Antibody replacements against a Paracoccaceae carrier domain-containing protein

The target is a carrier domain-containing protein from Paracoccaceae: MTKLDADQVIAWTTKYLTDFLDLPPEAFDLDAEFAALGLDSVDSVIIGGAFEETFNCEIDATLFLRNANLRSLIDDLRQSGLVA

The starting antibody Fv, with chains H: and L: numbered sequentially (unprefixed residues are the target's): VH: QVQLTESGPGLVAPSQSLSITCTVSGFSLTDYKVHWVRQPPGKGLEWLVVIWWDDDKYYNSALKSRLSISKDNSKSQVFLKMNSLQTDDTAMYYCARLGNRAYWGQGTTLTVSS VL: DIELTQSPATLSVTPGDSVSLSCRASQSISSALHWYQQKSHESPRLLIKYAFVSVSGIPSRFSGSGSGTDFTLSINSVETEDFGMYFCQQSFSDPYTFGGGTKLEIK

Here is the predicted structure of the unmutated complex.
């Protein structure tokens, strides 16, 4: 299985979250905290499922819960070997 | 408050082109994507096209050859064009902001008739 | 494009009945499925988002369930104002798509 491109994951997650949270793109950068943007635990599970279906992969169910921002999430995915 | 308003020609002859404008207020087109959806009389909703805030565009695959979309961020306007109109293109045409919340225009009717 | 198939096409009920409306996707869309109500000569109204998430201002008798390919909108104790058309819509990927609709009508 080919590892995911970090830029692809960042772009997808950013666009997904703008729709999901009904926020403009300038509300998001790599360090913007998901909780401060209004993401709760139910939301994290929903987004995790969409991530798995989009990228045809398996992720830990707690991935979006345990990572406070996109930077942390990308680092986590690199350590697990899913992102290059 | 978020508002979308469609304006179009009303009546068009077959084989001609449709041009419809969506004017938005209460939000910026640099912040949110806008969809076009149509509904033939007595029938269901058919999604047509979206233009994203970064100008990415996605089309209904069956209609892609006849559709184009553009926007003018400074005028808060989104422009839909459809070529080669036929009578089965007769429908209510909506622009909408569809995400966590759904905002719909009131729609504009297009009748394609000789 | 992702096809959404709604069933039944028409559902005739008496006020007070509880009903379920079905939407089936041609591929997995995770939980990215939304339900709309549309009454004659009106724009669609969002009822349930992301399969099961409540929308502010929508009566609690409306609820949703499902994930993957099979989704259900449930109306507990139908009221007279609930009669109309119901559509499902997916937002898993562009192009978004709508189901063909279910008409809920008085028996």
């Amino acid at each position: 299985m080919t590892k995911l491109d970090a830029d692809q994951v960042i772009a997808w997650t950013t666009k997904y979250l703008t729709d999901f949270l009904d926020l403009p793109p300038e509300a998001f950068d790599l360090d913007a905290e998901f909780a401060a943007l209004g993401l709760d635990s139910v939301d994290s599970v929903i987004i995790g499922g969409a991530f798995e279906e989009t990228f045809n992969c398996e992720i830990d169910a707690t991935l979006f819960l345990r990572n406070a921002n996109l930077r942390s999430l990308i680092d986590d995915l690199r350590q697990s070997g899913l992102v290059a | 408050q978020v508002q979308l308003t469609e304006s179009g020609p009303g009546l068009v002859a077959p084989s001609q082109s449709l041009s419809i404008t969506c004017t938005v207020s209460g939000f910026s087109l640099t912040d949110y994507k806008v969809h076009w959806v149509r509904q033939p009389p007595g029938k269901g909703l058919e999604w047509l096209v979206v233009i994203w805030w970064d100008d990415d565009k996605y089309y209904n695959s069956a209609l892609k050859s006849r559709l184009s979309i553009s926007k003018d961020n400074s005028k808060s306007q989104v422009f839909l064009k459809m070529n080669s109109l036929q009578t089965d293109d007769t429908a209510m045409y909506y622009c909408a902001r569809l995400g966590n919340r759904a905002y719909w225009g009131q729609g504009t009717t297009l009748t394609v008739s000789s | 494009d992702i096809e959404l198939t709604q069933s039944p096409a028409t559902l005739s009920v008496t006020p007070g009945d509880s009903v379920s409306l079905s939407c089936r996707a041609s591929q997995s869309i995770s939980s990215a499925l939304h339900w709309y109500q549309q009454k004659s000569h009106e724009s669609p109204r969002l009822l349930i988002k992301y399969a099961f998430v409540s929308v502010s201002g929508i009566p609690s008798r409306f609820s949703g369930s499902g994930s993957g390919t099979d989704f259900t909108l449930s109306i507990n104790s139908v009221e007279t104002e609930d009669f109309g058309m119901y559509f499902c819509q997916q937002s898993f990927s562009d192009p978004y798509t709508f189901g063909g609709g279910t008409k809920l009508e008085i028996k």

Nothing here is measured; every structure and outcome is a computer prediction.

What does H:D56Q/L:F92N do to the starting design? Prediction: it ranks far worse, with no reliable pose. H:Asp56 in CDR-H2 forms a salt bridge with Lys15, and L:Phe92 in CDR-L3 lies against Glu53. Losing either the charge or the ring could be responsible.

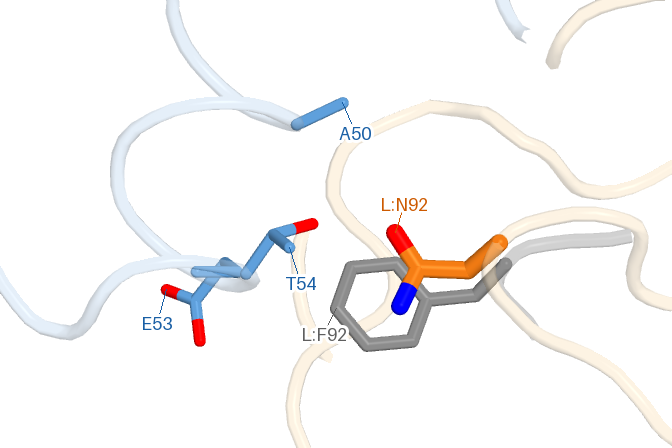
L:F92N near Ala50, Glu53 and Thr54, overlaid on the earlier pose, with the old side chain gray, the new orange and target residues blue. Each close-up shows one of several predicted models, with close polar atoms joined by dashes; some don't hold up in repeat predictions, and the text doesn't count them.

And if L:F92N has another partner, in L:Y50F/L:F92N? Prediction: the modelled interaction gets much weaker, and placement is uncertain. L:Tyr50 in CDR-L2 rests on Phe20 and Ile46. Phenylalanine keeps that ring, so suspicion falls on the recurring L:F92N, though neither replacement is tested alone.

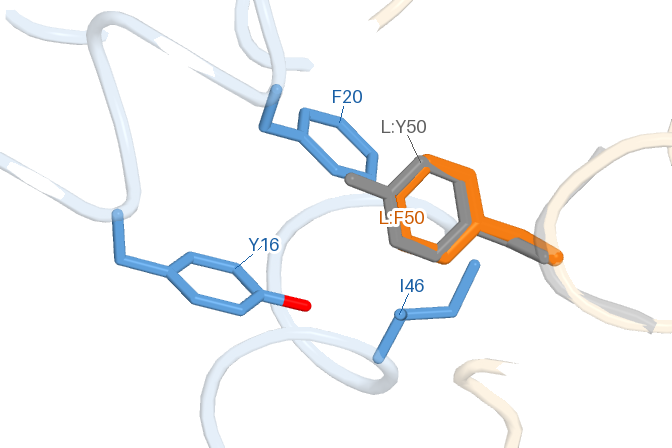
L:Y50F with Tyr16, Phe20 and Ile46.

How does H:D31G/L:F52L fare? Prediction: it ranks worse. Glycine in CDR-H1 removes a negative charge near Glu26 but gives up packing on Pro24. Leucine in CDR-L2 loses the ring's hold on Val42 and Ile46. Hydrogen bonds from H:Tyr32 and L:Ser30 to the target backbone also disappear, so the losses seem to outweigh any relief from repulsion.

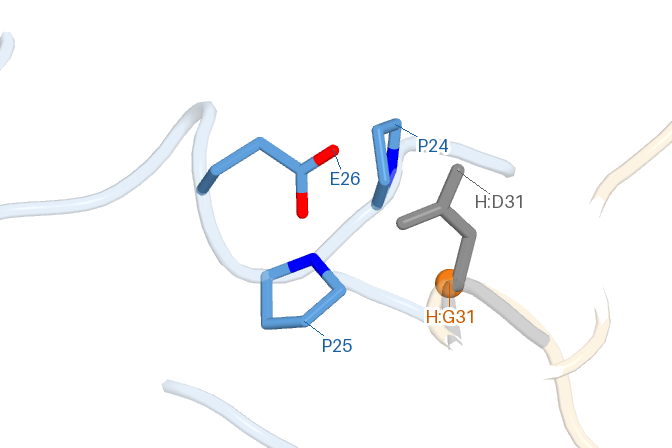
H:D31G with Pro24, Pro25 and Glu26.

What about H:G99D/H:Y103F, both in CDR-H3? Prediction: the pair is very harmful, leaving no dependable pose. H:Gly99 only grazes Asp19, and H:Tyr103 makes no lasting contact. An aspartate beside Asp19 may bring both crowding and repulsion.

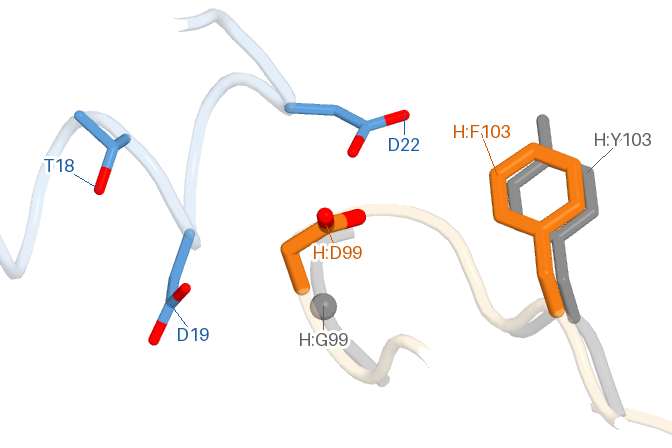
H:G99D/H:Y103F overlaid on the earlier pose, with Thr18, Asp19 and Asp22.

What follows from H:Y32V/L:Y50P? Prediction: predicted affinity is far lower, and the complex is poorly defined. H:Tyr32 in CDR-H1 hydrogen-bonds to the Asp22 backbone and packs against Asp22 and Leu23, while L:Tyr50 covers Phe20 and Ile46. Valine and proline probably lack the reach for these jobs.

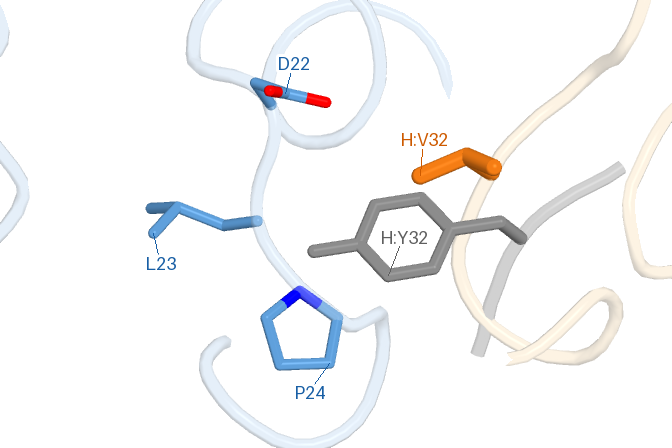
H:Y32V with Asp22, Leu23 and Pro24.

What is the effect of H:D54E/L:S30G? Prediction: the mutant ranks far worse and cannot be placed confidently. H:Asp54 in CDR-H2 pairs with Lys15; L:Ser30 in CDR-L1 bonds to the Ala50 backbone and touches Glu53. Glutamate keeps the charge but may be too long, and glycine may loosen its loop.

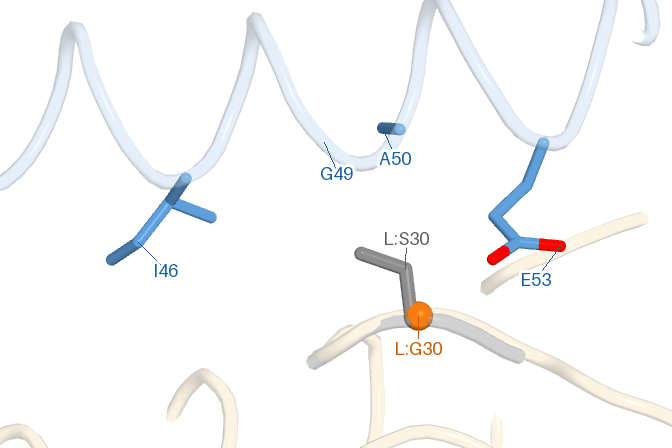
L:S30G with Ile46, Gly49, Ala50 and Glu53.

Where does H:W52R/L:F52L lead? Prediction: to a much weaker modelled interaction, without a trustworthy pose. H:Trp52 in CDR-H2 lies along Lys15, so arginine plausibly trades packing for repulsion. The ring on Val42 and Ile46 goes too.

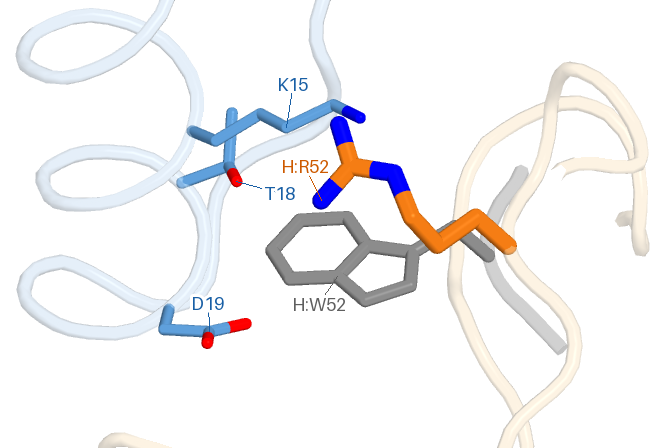
H:W52R overlaid on the earlier pose, with Lys15, Thr18 and Asp19.

How about L:I29V/L:A32N in CDR-L1? Prediction: it ranks far better and displaces the starting design as the incumbent. Neither original residue holds the target steadily, nor does the valine. L:Asn32, however, packs against Tyr16 and hydrogen-bonds to it, and H:Asn100 gains a bond to the Phe20 backbone. A small amide meeting the tyrosine is the likeliest benefit, although it is not isolated.

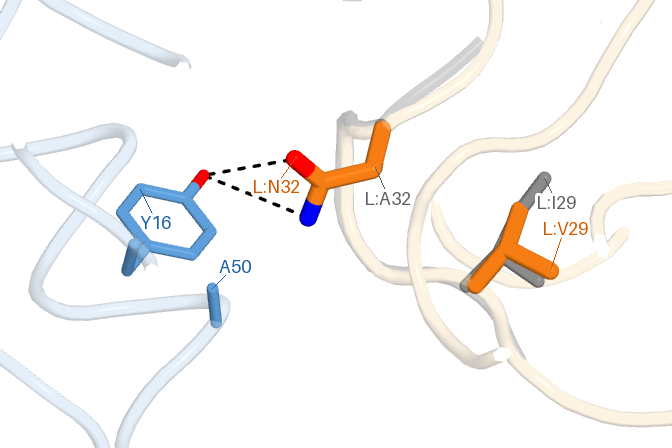
L:I29V/L:A32N with Tyr16 and Ala50.

What does L:N32F/L:V53L do to this incumbent? Prediction: predicted affinity is lower. Phenylalanine contacts Tyr16, Ile46 and Ala50 but cannot keep the hydrogen bond. Leucine in CDR-L2, like valine, only skims the target. L:Phe92 gains a backbone bond to Tyr16 and packing on Ala50, while L:Ser30 loses its contacts. Extra bulk apparently fails to repay the disruption.

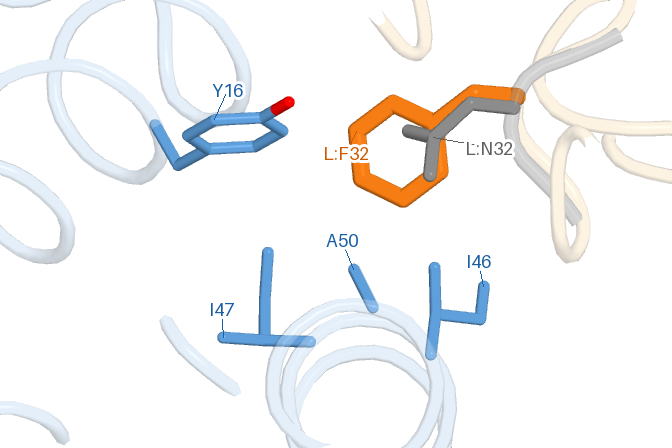
L:N32F with Tyr16, Ile46, Ile47 and Ala50.

What happens with H:W52E/H:W53Y in CDR-H2? Prediction: it ranks far worse. Both tryptophans pack against Lys15. Glutamate hardly reaches that lysine despite its opposite charge, and tyrosine retains only the contact with Pro25. L:Phe92 picks up Ala50, but broad rings around the lysine's hydrocarbon stem seem to matter more.

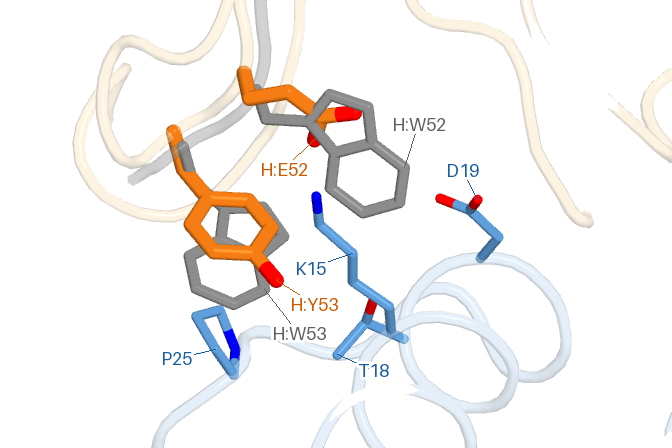
H:W52E/H:W53Y with Lys15, Thr18, Asp19 and Pro25.

How does H:N100G/L:V53M compare? Prediction: the modelled interaction gets stronger, making this the incumbent. Glycine in CDR-H3 keeps the backbone-to-backbone bond with Asp19 while shedding asparagine's contacts with Phe20 and Asp22, and H:Arg101 now rests against Asp22. Valine merely brushes Ile46, whereas methionine packs on both Ile46 and Phe20. Its flexible, nonpolar chain may suit this patch, but either replacement could contribute.

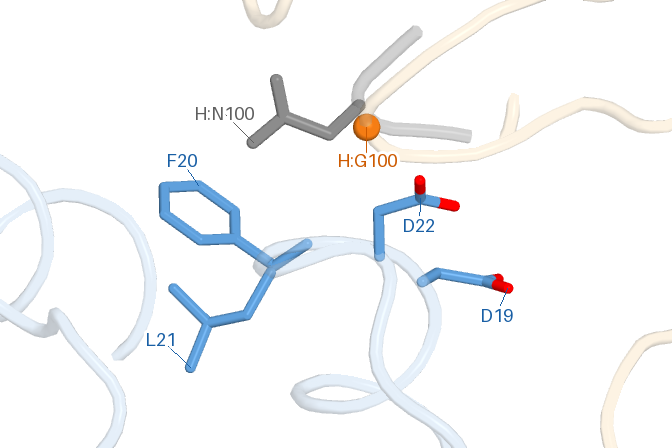
H:N100G with Asp19, Phe20, Leu21 and Asp22.

What comes of L:S30A/L:P95A? Prediction: the pair is helpful and is carried forward. Alanine gives up serine's bond to the Ala50 backbone and only grazes Gly49, Ala50 and Glu53. Position L:95 in CDR-L3 has no stable contact either way. L:Phe92 gains Thr54, while L:Tyr96 loses its hydrogen bond to Asp19. The contacts do not clearly explain the gain.

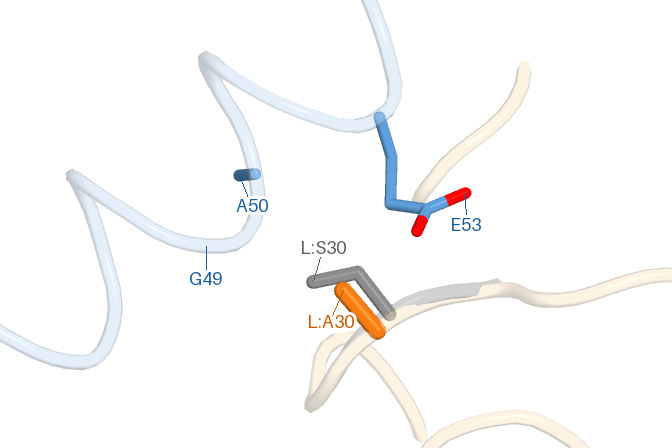
L:S30A with Gly49, Ala50 and Glu53.

And H:R101H/L:Y96K, in the two CDR3 loops? Prediction: it ranks worse. Histidine keeps the packing on Asp22 and adds a hydrogen bond, while lysine loses tyrosine's light touch on Asp19 and forms no salt bridge. Losing arginine's charge beside an acid, or the tyrosine ring, may be the cost.

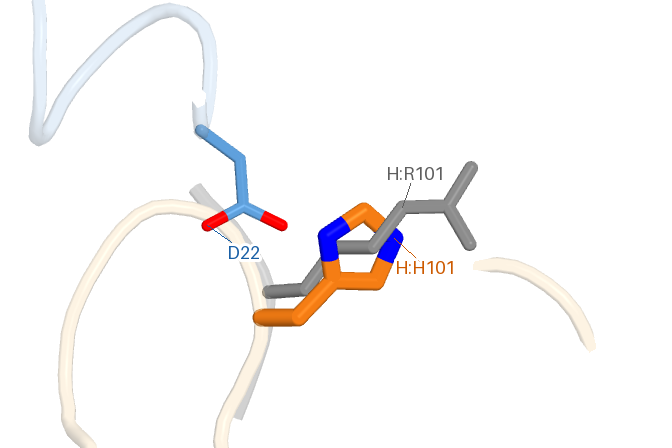
H:R101H with Asp22.

What does L:F52L/L:M53I change? Prediction: the pair is harmless, ranking about the same, and the incumbent stays. Leucine only brushes Val42 and Ile46, which phenylalanine packs against; isoleucine keeps Ile46 but loses Phe20. This edge appears to tolerate other nonpolar shapes, suggesting that L:F52L need not explain the earlier setbacks.

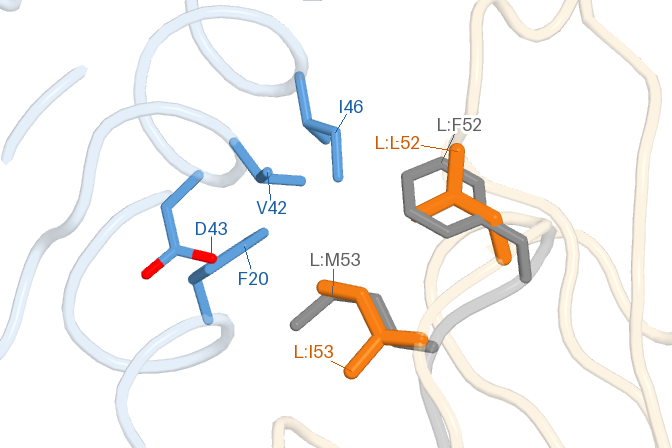
L:F52L/L:M53I with Phe20, Val42, Asp43 and Ile46.

How does H:T30M/H:W53V turn out? Prediction: predicted affinity is lower. Methionine in CDR-H1 loses threonine's faint contact with Pro25. Valine leaves Lys15 and scarcely meets Pro25, and the salt bridge from H:Asp54 to Lys15 vanishes. The large ring may help hold the lysine in place.

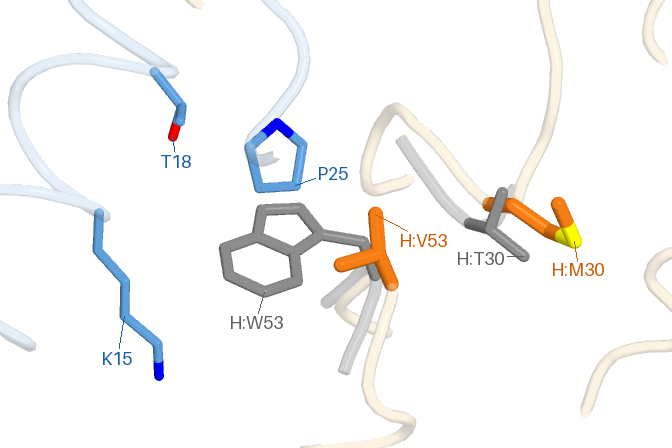
H:T30M/H:W53V with Lys15, Thr18 and Pro25.

What should we expect from L:N32R/L:M53W? Prediction: the modelled interaction gets far weaker, with no settled pose. Both replacements are bulkier, and could crowd the places where asparagine meets Tyr16 and methionine meets Phe20 and Ile46.

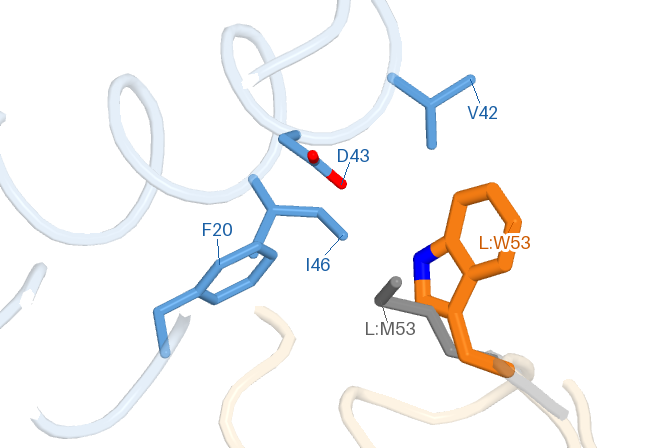
L:M53W overlaid on the earlier pose, with Phe20, Val42, Asp43 and Ile46.

What is the result of L:Y50K/L:F92T? Prediction: it ranks far worse, and its position on the target is uncertain. Lysine puts a charge where tyrosine covers nonpolar Phe20 and Ile46, while threonine probably cannot span Glu53 and Thr54 as phenylalanine does.

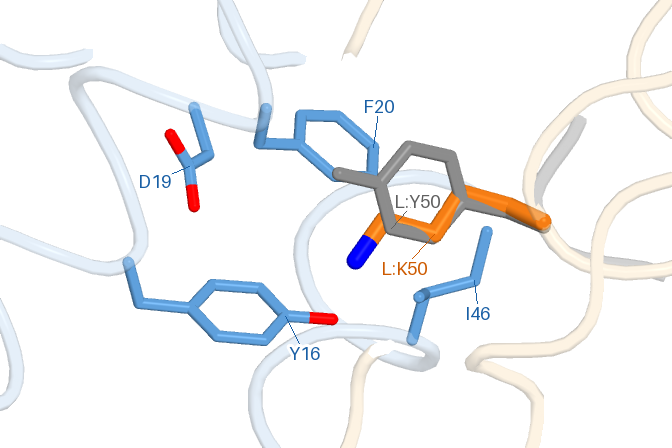
L:Y50K overlaid on the earlier pose, with Tyr16, Asp19, Phe20 and Ile46.

The best design overall carries H:N100G/L:I29V/L:S30A/L:A32N/L:V53M/L:P95A. It ranks far better than the start and has a confidently modelled interface: VH: QVQLTESGPGLVAPSQSLSITCTVSGFSLTDYKVHWVRQPPGKGLEWLVVIWWDDDKYYNSALKSRLSISKDNSKSQVFLKMNSLQTDDTAMYYCARLGGRAYWGQGTTLTVSS VL: DIELTQSPATLSVTPGDSVSLSCRASQSVASNLHWYQQKSHESPRLLIKYAFMSVSGIPSRFSGSGSGTDFTLSINSVETEDFGMYFCQQSFSDAYTFGGGTKLEIK

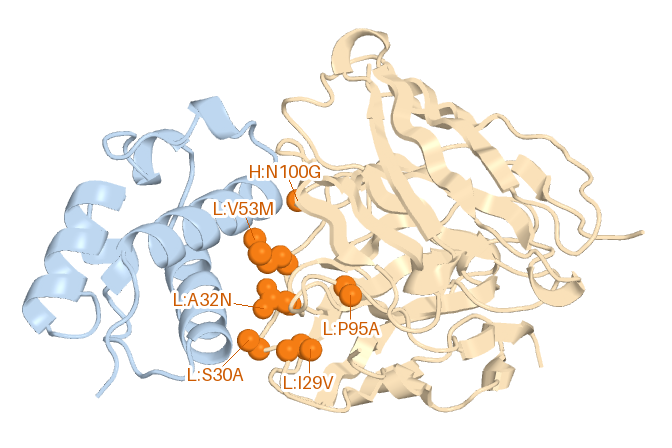
The final complex, target pale blue and antibody pale orange, with side chains that differ from the start as orange spheres.

So what does this target want? Around Lys15, the predictions favor tryptophans at H:52 and H:53 for packing and aspartates at H:54 and H:56 for salt bridges. The acidic Asp19 and Asp22 pair with H:Lys33 and H:Arg97, supported by H:Tyr32, H:Arg101 and the backbone at H:100, where glycine suffices.

On the light chain, they favor a small hydrogen-bonding side chain, asparagine, at L:32 for Tyr16, tyrosine at L:50 over Phe20 and Ile46, and phenylalanine at L:92 against Glu53 and Thr54. Positions L:52 and L:53 suit nonpolar residues, with some freedom of shape.

They disfavor shrinking the rings at H:32, H:52, H:53, L:50 and L:92, adding bulk at L:32, placing charge on the nonpolar patch, and putting like charges beside Lys15 or Asp19. Because every mutant pairs two replacements, these preferences remain inferences about individual positions.